# Fitting an antibody to a polar face of a DUF2922 protein

A surface rich in charged and polar groups poses a chemical problem: each group that a binder covers gives up water and needs a suitable partner in return. This site, on a DUF2922 domain-containing protein from Mesoaciditogaceae, spreads arginines, aspartates, serines and amides across strands and loops, with a few hydrophobic residues among them.

Target sequence: MKYLNLRWINSQDSSQRALRISDPKDGLTQDEVTAFMQKVVSTNLLQTSKNSMVDTVDSATIVDTTSTELFNLIQ

Starting antibody Fv: VH: QVQLQESGPGLVKPSETLSLTCTVSGGSISDPRYAWTWIRQSPGKGLEWIGHIFARGKANYNPSLKSRLTISIDTSKTQFSLKLSSVTAADTAIYYCVRESGSGLSAIWGQGTMVTVSS VL: DIQMTQSPSSLSASVGDRVTITCQASQDIDDYLNWYQQKPGKAPKLLIYDASILQTGVPSRFSGSGSGTDFTFTISSLQPEDIATYFCQHNYSAPRAFGGGTKVEIK

Co-folded model of the target and the binder:
Amino acid sequence: MKYLNLRWINSQDSSQRALRISDPKDGLTQDEVTAFMQKVVSTNLLQTSKNSMVDTVDSATIVDTTSTELFNLIQ
Amino acid sequence: QVQLQESGPGLVKPSETLSLTCTVSGGSISDPRYAWTWIRQSPGKGLEWIGHIFARGKANYNPSLKSRLTISIDTSKTQFSLKLSSVTAADTAIYYCVRESGSGLSAIWGQGTMVTVSS
Amino acid sequence: DIQMTQSPSSLSASVGDRVTITCQASQDIDDYLNWYQQKPGKAPKLLIYDASILQTGVPSRFSGSGSGTDFTFTISSLQPEDIATYFCQHNYSAPRAFGGGTKVEIK
Repeated sequence: MKYLNLRWINSQDSSQRALRISDPKDGLTQDEVTAFMQKVVSTNLLQTSKNSMVDTVDSATIVDTTSTELFNLIQ
Repeated sequence: QVQLQESGPGLVKPSETLSLTCTVSGGSISDPRYAWTWIRQSPGKGLEWIGHIFARGKANYNPSLKSRLTISIDTSKTQFSLKLSSVTAADTAIYYCVRESGSGLSAIWGQGTMVTVSS
Repeated sequence: DIQMTQSPSSLSASVGDRVTITCQASQDIDDYLNWYQQKPGKAPKLLIYDASILQTGVPSRFSGSGSGTDFTFTISSLQPEDIATYFCQHNYSAPRAFGGGTKVEIK
């Protein structure tokens, strides 16, 4: 099973929201994903698990039997 | 390659202030997406998250330490620091500085520095 | 504040054994739980995040499961290089907290 794991945070309380999108399109670029995630921040539509507004993009990962990293602030 | 190195005195007297600095090399400390974090480890308490600071100055502290704790960041020196006042033997530990993503996924750890609180 | 209770505090097993470690959160933390491995004299290393997702480069014998308050970490077939202390940690929000750790030894 293949999905896109997107993660945002609220920078004040360090709470987060991860969204998982099934069957992401082939050939999805880092720029496309980043632009989408920044749009989510700018439109104030998404809240963390603590109901804080997301304000910072954290990471995006394609997950399957072998994870493929798009970008990651861990390393 | 980004590296973190703790520095400061290894011995601190009871009731004094413990002061540590983490120097970041091979990269910038100004990226607002990272949390610059202190974690300590002692035989009695294991791993304990102390707190973190973002480049813009927002800090979050462990409530058990908050009344004695200040974490600061100096982007011009590429450093962040820890001050813990009124120390006791319970503050004896290895102190690590850590770069985390803002979500708290730890990626880059310093080597750790041993701090002993003793007369 | 969220406390993490980890068990057992230590265990001893043979090479090839299945090893299981549990962690319980004092409140629902969704799946925002990490597992770390720490070898003597070294800083902890992230193995698993979001309760079940292996960090890049981590062998498949390591796995995690759970959500809410109850979490399990498993080594399917213990290897000599897996001698370490293992910690859970929540990253649901700040402040973070670690479990007490589980020291794993080879018989």

Nothing here is measured; every structure and outcome is a computed prediction. H: and L: mark the antibody's heavy and light chains, each numbered sequentially, and residues without a prefix belong to the target.

## Trial 1: L:Tyr49Gln

L:Tyr49Gln scores far below the starting design. This framework tyrosine only grazes the target's Asn5, Arg7 and Thr61, yet with glutamine the complex has no reliable predicted arrangement. Such light contact does not explain the loss, though the ring may support neighbouring binding residues.

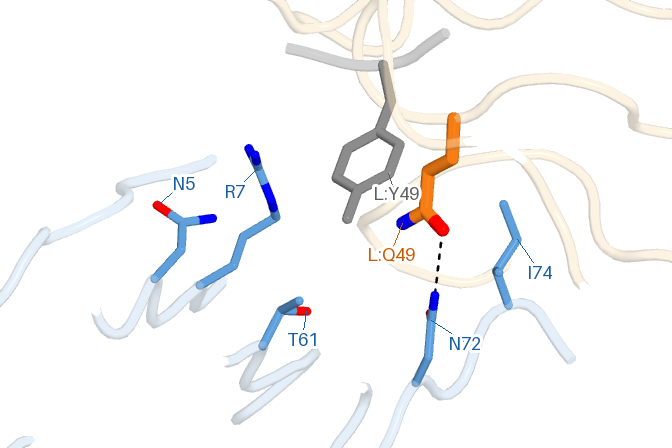
L:Tyr49Gln near Asn5, Arg7 and Thr61, with the old side chain gray, the new one orange and target residues blue. Only one of the repeated predictions is pictured each time, with dashes for its possible hydrogen bonds; only those that persist from model to model count as bonds in the text.

## Trial 2: H:Arg56Ser

H:Arg56Ser, in CDR-H2, comes out ahead in the prediction and becomes the best design so far. Neither side chain keeps contact with the target, but elsewhere H:Leu105 now rests against Arg7 and L:Ile53 against Val63. The cause is uncertain; shedding a positive charge may help against an arginine-rich site.

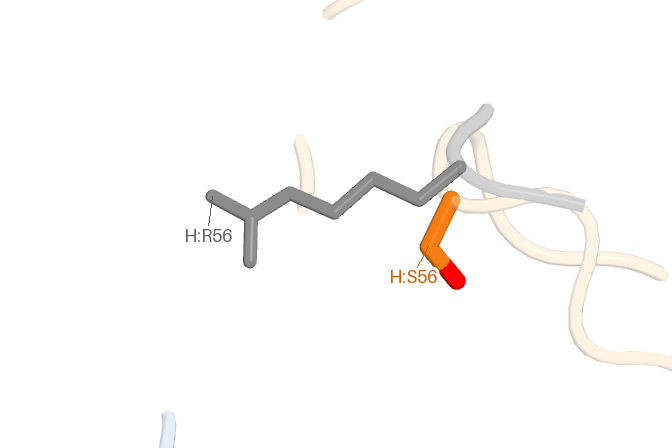
H:Arg56Ser, with no target residue near enough to draw.

## Trial 3: L:Tyr32Thr

L:Tyr32Thr is predicted to diminish binding sharply. The CDR-L1 tyrosine lies against Gln16 and hydrogen-bonds to the backbone of Ala18, whereas the threonine variant has no dependable placement. Threonine keeps a hydroxyl but is probably too short to do either job.

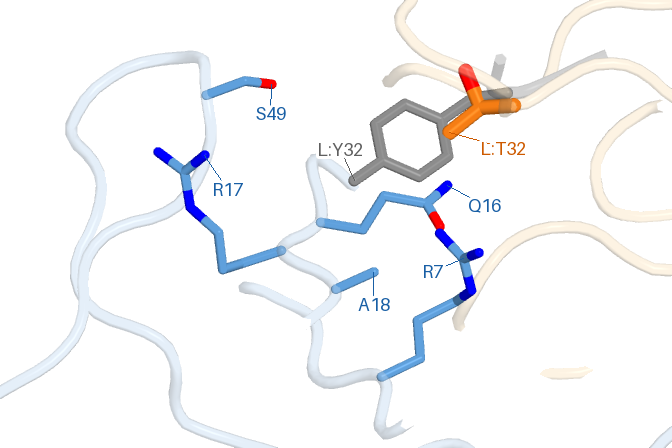
L:Tyr32Thr beside Gln16, Arg17 and Ala18.

## Trial 4: L:Asp30Ser and L:Asn91His

Together, L:Asp30Ser and L:Asn91His score far below the best design so far. Beforehand, L:Asp30 in CDR-L1 hydrogen-bonds to Ser49, and the backbone of L:Asn91 in CDR-L3 bonds to Gln16. Afterwards, the binding geometry is uncertain. The lost charge, the bulkier ring or both could be responsible.

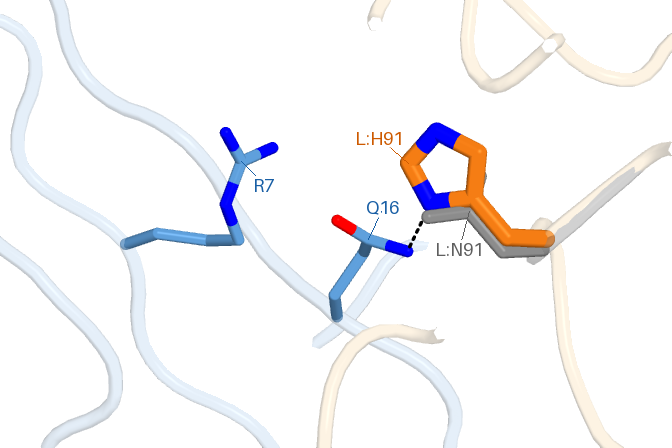
L:Asn91His with Arg7 and Gln16.

## Trial 5: H:Ser101Asn and L:Asp31Glu

The combination of H:Ser101Asn and L:Asp31Glu is predicted to boost binding, and both are carried forward. In CDR-H3, serine makes a hydrogen bond to Asp58; the longer asparagine bonds to both its side chain and its backbone, and packs against it. In CDR-L1, glutamate loses the aspartate's salt bridge to Arg20 and finds no lasting replacement. The closer grip on Asp58 is a plausible source of the gain, but neither mutation is tested alone.

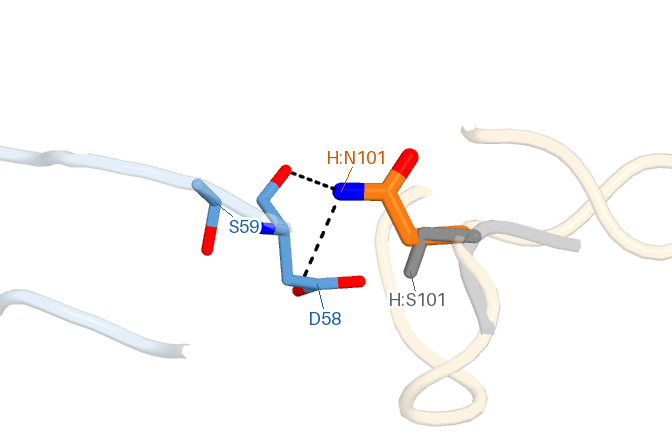
H:Ser101Asn next to Asp58 and Ser59.

## Trial 6: L:Tyr32His

L:Tyr32His comes out far behind in the prediction. Histidine still lies against Gln16, but the hydrogen bond to the Ala18 backbone disappears, as does the one between L:Asp30 and Ser49. A new contact between H:Phe54 and Ser11 does not compensate. An aromatic ring alone seems insufficient without tyrosine's reach and hydroxyl.

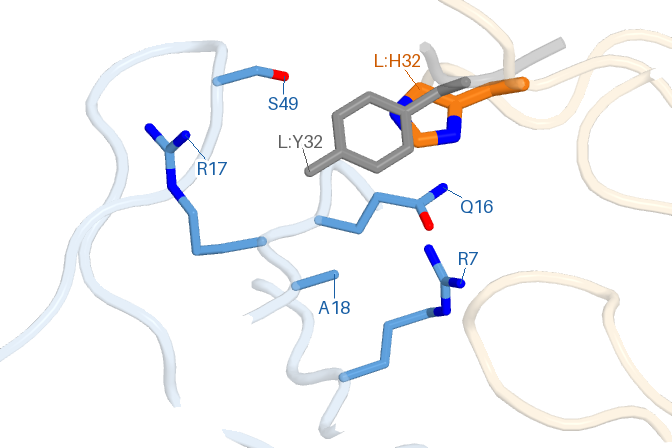
L:Tyr32His with Gln16, Ala18 and Ser49.

## Trial 7: L:Ala94Lys

With L:Ala94Lys, the design scores far below the best so far. This CDR-L3 alanine forms a backbone-to-backbone hydrogen bond with Asp13. Lysine might seem a natural partner for an aspartate, but the variant cannot be placed with confidence. Where two backbones meet, a long side chain may lack room.

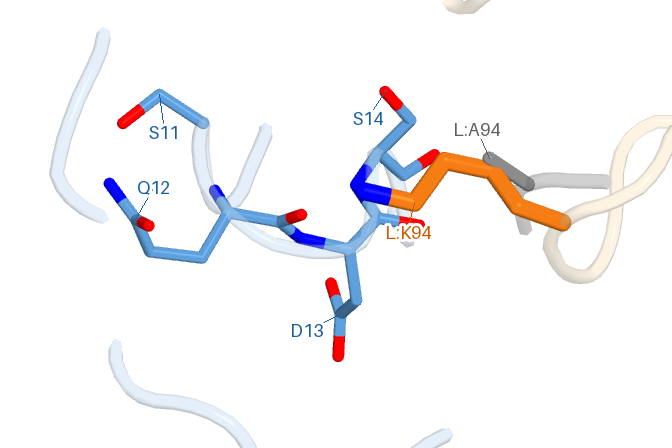
L:Ala94Lys laid onto the earlier design's pose, near Gln12, Asp13 and Ser14.

## Trial 8: L:Ala94Arg

L:Ala94Arg is predicted to diminish binding greatly. Again, alanine's backbone bond to Asp13 gives way to an uncertain complex. Both long, positive side chains fare poorly, so bulk, charge or both may be at fault.

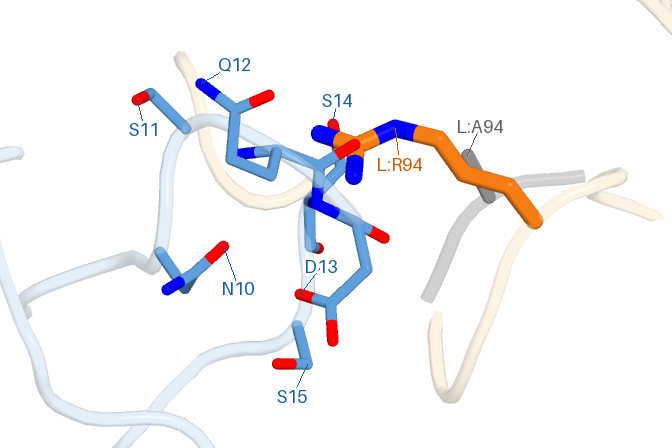
L:Ala94Arg laid onto the earlier design's pose, beside the stretch from Asn10 to Ser15.

## Trial 9: H:Ser103Ala

H:Ser103Ala comes out far behind in the prediction. The CDR-H3 serine packs against Arg7 and hydrogen-bonds to Asp58 through both backbone and side chain. Alanine removes only the hydroxyl, yet no trustworthy binding geometry remains. That group appears to anchor the loop to the target's carboxylate.

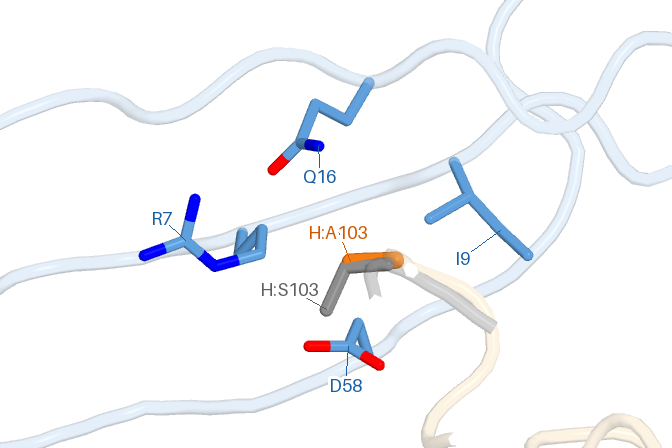
H:Ser103Ala with Arg7, Gln16 and Asp58.

## Trial 10: L:Arg96Gln

L:Arg96Gln scores below the best design so far. At this stage the CDR-L3 arginine only brushes Ser14, and the shorter glutamine has no consistent contact. Arginine's reach may matter, since it bonds to the Ser14 backbone in the starting design, but the present contacts explain little.

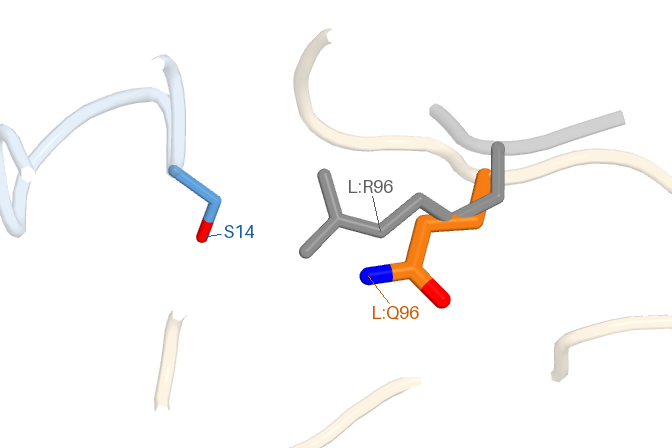
L:Arg96Gln near Ser14.

## Trial 11: H:Leu105Pro

The prediction puts H:Leu105Pro far behind. Leucine packs against Arg7, while proline makes no stable contact. H:Ser103 also loses both hydrogen bonds to Asp58, although H:Arg33 gains contact with Val57 and Asp58, and H:Phe54 with Ser11. Proline restricts the backbone and probably reshapes CDR-H3, spreading the damage beyond its own position.

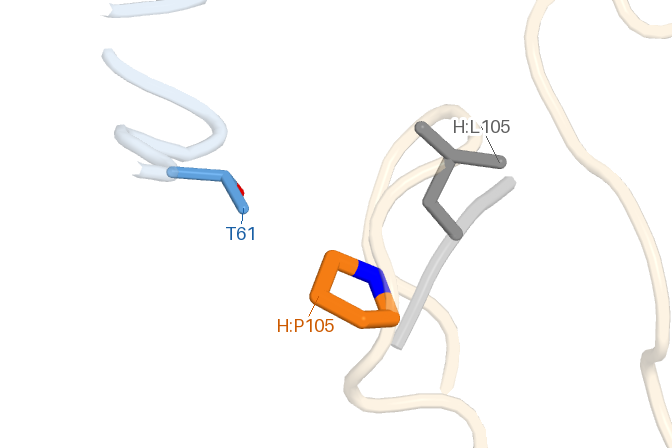
H:Leu105Pro near Thr61, with the old binder laid onto the new pose.

## Trial 12: L:Asp50Ser and L:Arg96Lys

The design with L:Asp50Ser and L:Arg96Lys scores below the best so far. In CDR-L2, aspartate hydrogen-bonds to Asn5 and forms a salt bridge with Arg7; serine manages only a hydrogen bond to Arg7. Lysine skims Ser14 much as arginine does. H:Leu105 also leaves Arg7, while H:Phe54 reaches Ser11 and L:Asn91 adds a bond to Gln16. The weaker hold on Arg7 is a likely cost, though lysine may contribute.

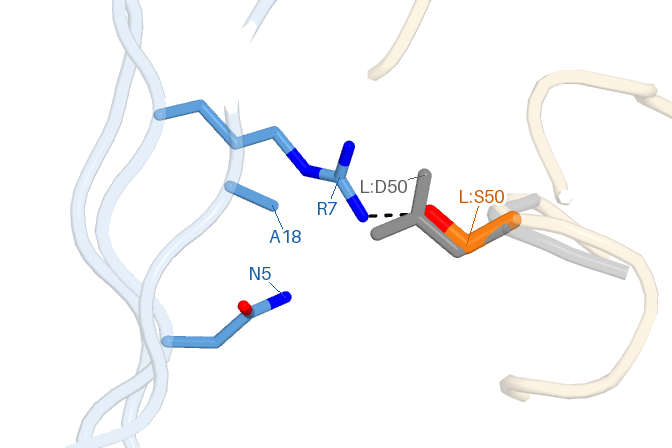
L:Asp50Ser with Asn5, Arg7 and Ala18.

## Trial 13: H:Asn101Arg and L:Tyr49Asp

Combining H:Asn101Arg with L:Tyr49Asp is predicted to diminish binding severely. Arginine keeps the packing and backbone bond at Asp58 but loses asparagine's bond to the side chain, and no salt bridge forms. Aspartate gives up tyrosine's faint contacts with Asn5, Arg7, Thr61 and Val63. Either mutation could be responsible, although Trial 1 shows that replacing this tyrosine can be costly by itself.

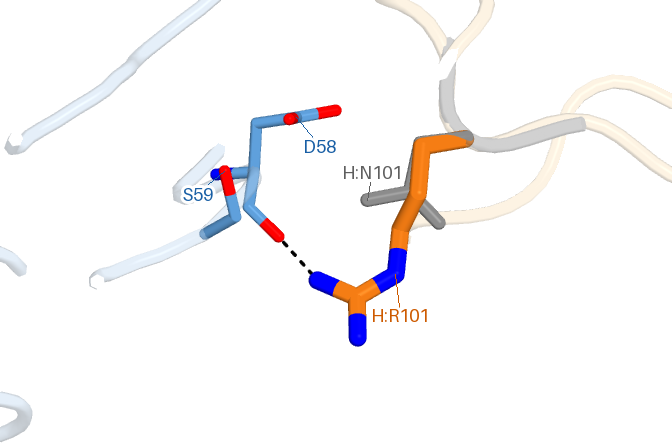
H:Asn101Arg beside Asp58 and Ser59.

## Trial 14: L:Tyr92Glu

L:Tyr92Glu scores above the best design so far and takes its place. The CDR-L3 tyrosine packs against Ser49 and Lys50 and bonds to the Ser49 backbone. Glutamate preserves the packing, bonds to the Ser49 side chain and adds a salt bridge to Lys50.

Nearby, L:Asp30 trades its bond with Ser49 for a salt bridge to Arg17, and L:Ser93 settles against Lys50, while H:Asn101 loses its bond to the Asp58 backbone. Pairing two positive target residues with acids probably accounts for the gain.

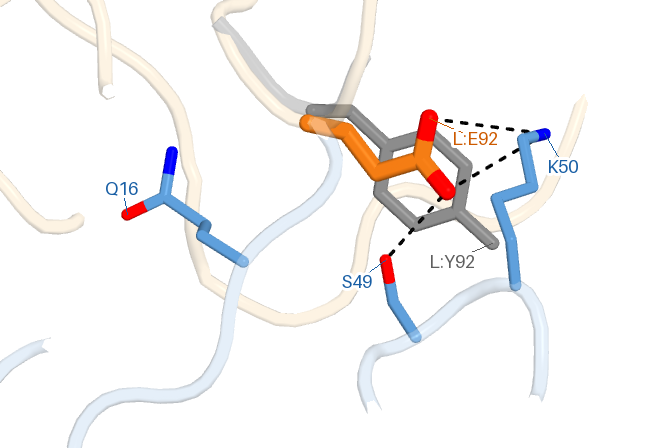
L:Tyr92Glu with Gln16, Ser49 and Lys50.

## Trial 15: H:Gly102Ala

H:Gly102Ala comes out far behind in the prediction. Glycine's backbone hydrogen-bonds to Asp58, whereas alanine merely grazes Ile9, Ser14 and Asp58. Packing is also lost between H:Asn101 and Asp58, and between H:Leu105 and Arg7. This part of CDR-H3 may need a backbone shape or a close approach that even a methyl group hinders.

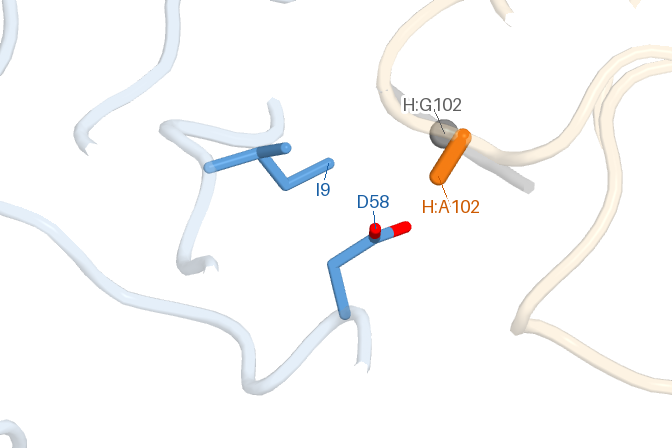
H:Gly102Ala near Ile9 and Asp58.

## Trial 16: L:Asp30Trp and L:Ser93Gly

L:Asp30Trp plus L:Ser93Gly scores far below the best design so far. Tryptophan lies against Arg17 and Ser49 but cannot replace the salt bridge to Arg17. Serine's packing against Ser15 and Lys50 dwindles to glancing contact with glycine. L:Glu92 loses its salt bridge to Lys50 despite gaining a backbone bond there, and H:Ser103 loses its bond to Gln16. The two broken charge pairs suggest a reason, without singling out either mutation.

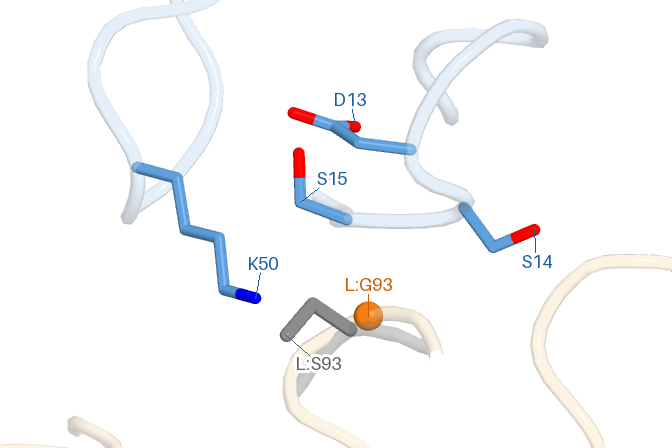
L:Ser93Gly beside Asp13, Ser15 and Lys50.

## Trial 17: H:Lys58Pro and L:Tyr32Lys

H:Lys58Pro with L:Tyr32Lys is predicted to diminish binding. In CDR-H2, proline keeps lysine's contact with Gln12 and adds Ser11. At L:32, tyrosine's packing on Gln16 and Arg17 and its bond to Ala18 shrink to light touches on Gln16 and Ser49. H:Arg33 and H:Phe54 gain contacts, but the L:Asp30 salt bridge, the H:Asn101 hydrogen bond and the H:Leu105 packing are lost. Removing the tyrosine is a likely cause, given the earlier trials, though proline's share is unknown.

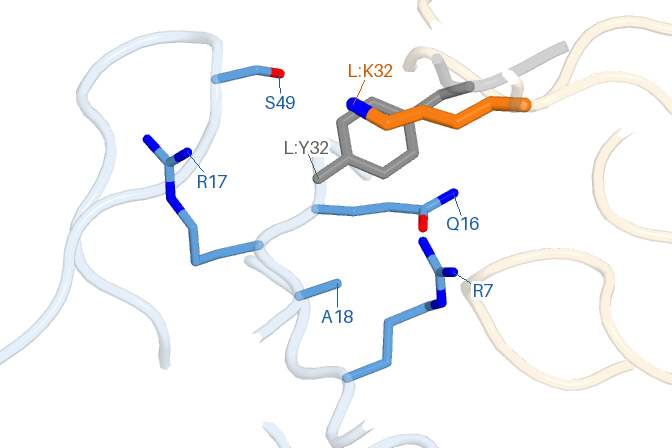
L:Tyr32Lys with Gln16, Arg17 and Ala18.

## Trial 18: L:Ala94Gly

L:Ala94Gly comes out behind in the prediction, though less severely than lysine or arginine there. The backbone bond to Asp13 survives, so the contacts do not explain the drop. Glycine may leave the loop too flexible, making alanine a compromise between small size and restraint.

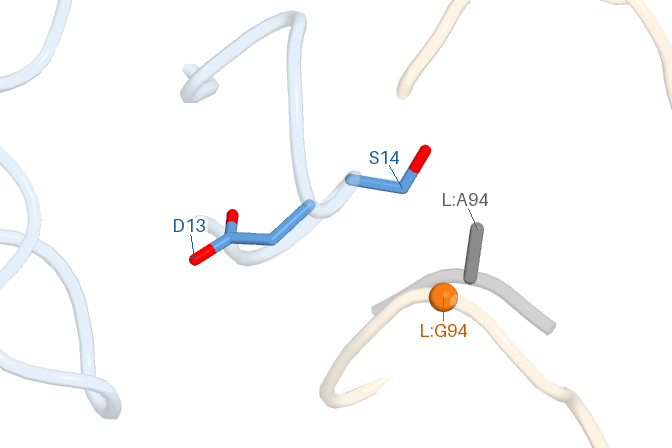
L:Ala94Gly next to Asp13 and Ser14.

## The best design overall

The design from Trial 14 is the best, carrying H:Arg56Ser, H:Ser101Asn, L:Asp31Glu and L:Tyr92Glu. It scores far above the start, and its interface is predicted with confidence.

Final sequence: VH: QVQLQESGPGLVKPSETLSLTCTVSGGSISDPRYAWTWIRQSPGKGLEWIGHIFASGKANYNPSLKSRLTISIDTSKTQFSLKLSSVTAADTAIYYCVRENGSGLSAIWGQGTMVTVSS VL: DIQMTQSPSSLSASVGDRVTITCQASQDIDEYLNWYQQKPGKAPKLLIYDASILQTGVPSRFSGSGSGTDFTFTISSLQPEDIATYFCQHNESAPRAFGGGTKVEIK

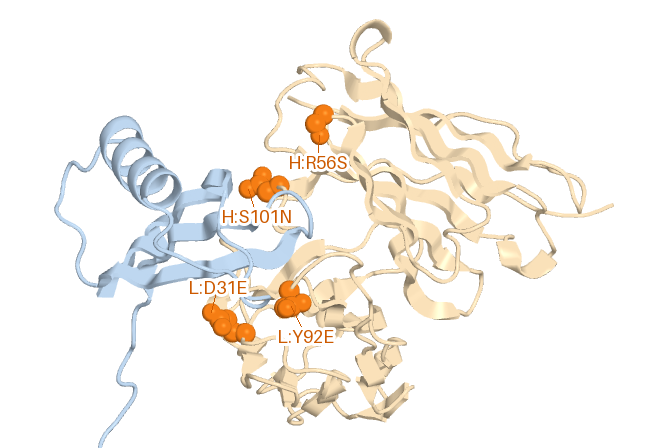
The final complex, with the target pale blue, the binder pale orange and side chains that differ from the start as orange spheres.

## What this target wants from a binder

The predictions favor acids facing the target's positive residues: L:Glu92 at Lys50 and, on evidence from paired mutations, L:Asp50 at Arg7 and L:Asp30 at Arg17. Around Asp58, they favor compact, neutral hydrogen-bond donors in CDR-H3: asparagine at H:101, the backbone of glycine at H:102 and serine's hydroxyl at H:103. Leucine at H:105 adds packing against Arg7.

Along the target's stretch from Asp13 to Ala18, the preferred residues make bonds to its backbone: alanine at L:94, arginine at L:96 and tyrosine at L:32, whose ring also covers Gln16 and Arg17. Tyrosine at L:49 and serine at H:56 are favored too, despite little or no direct contact.

The predictions argue against long, positive side chains or glycine at L:94, proline at H:105, added bulk at H:102, and losing the hydroxyl at H:103 or the tyrosine at L:32. New contacts at the edges, such as H:Phe54 on Ser11, do not make up for disturbing these central interactions.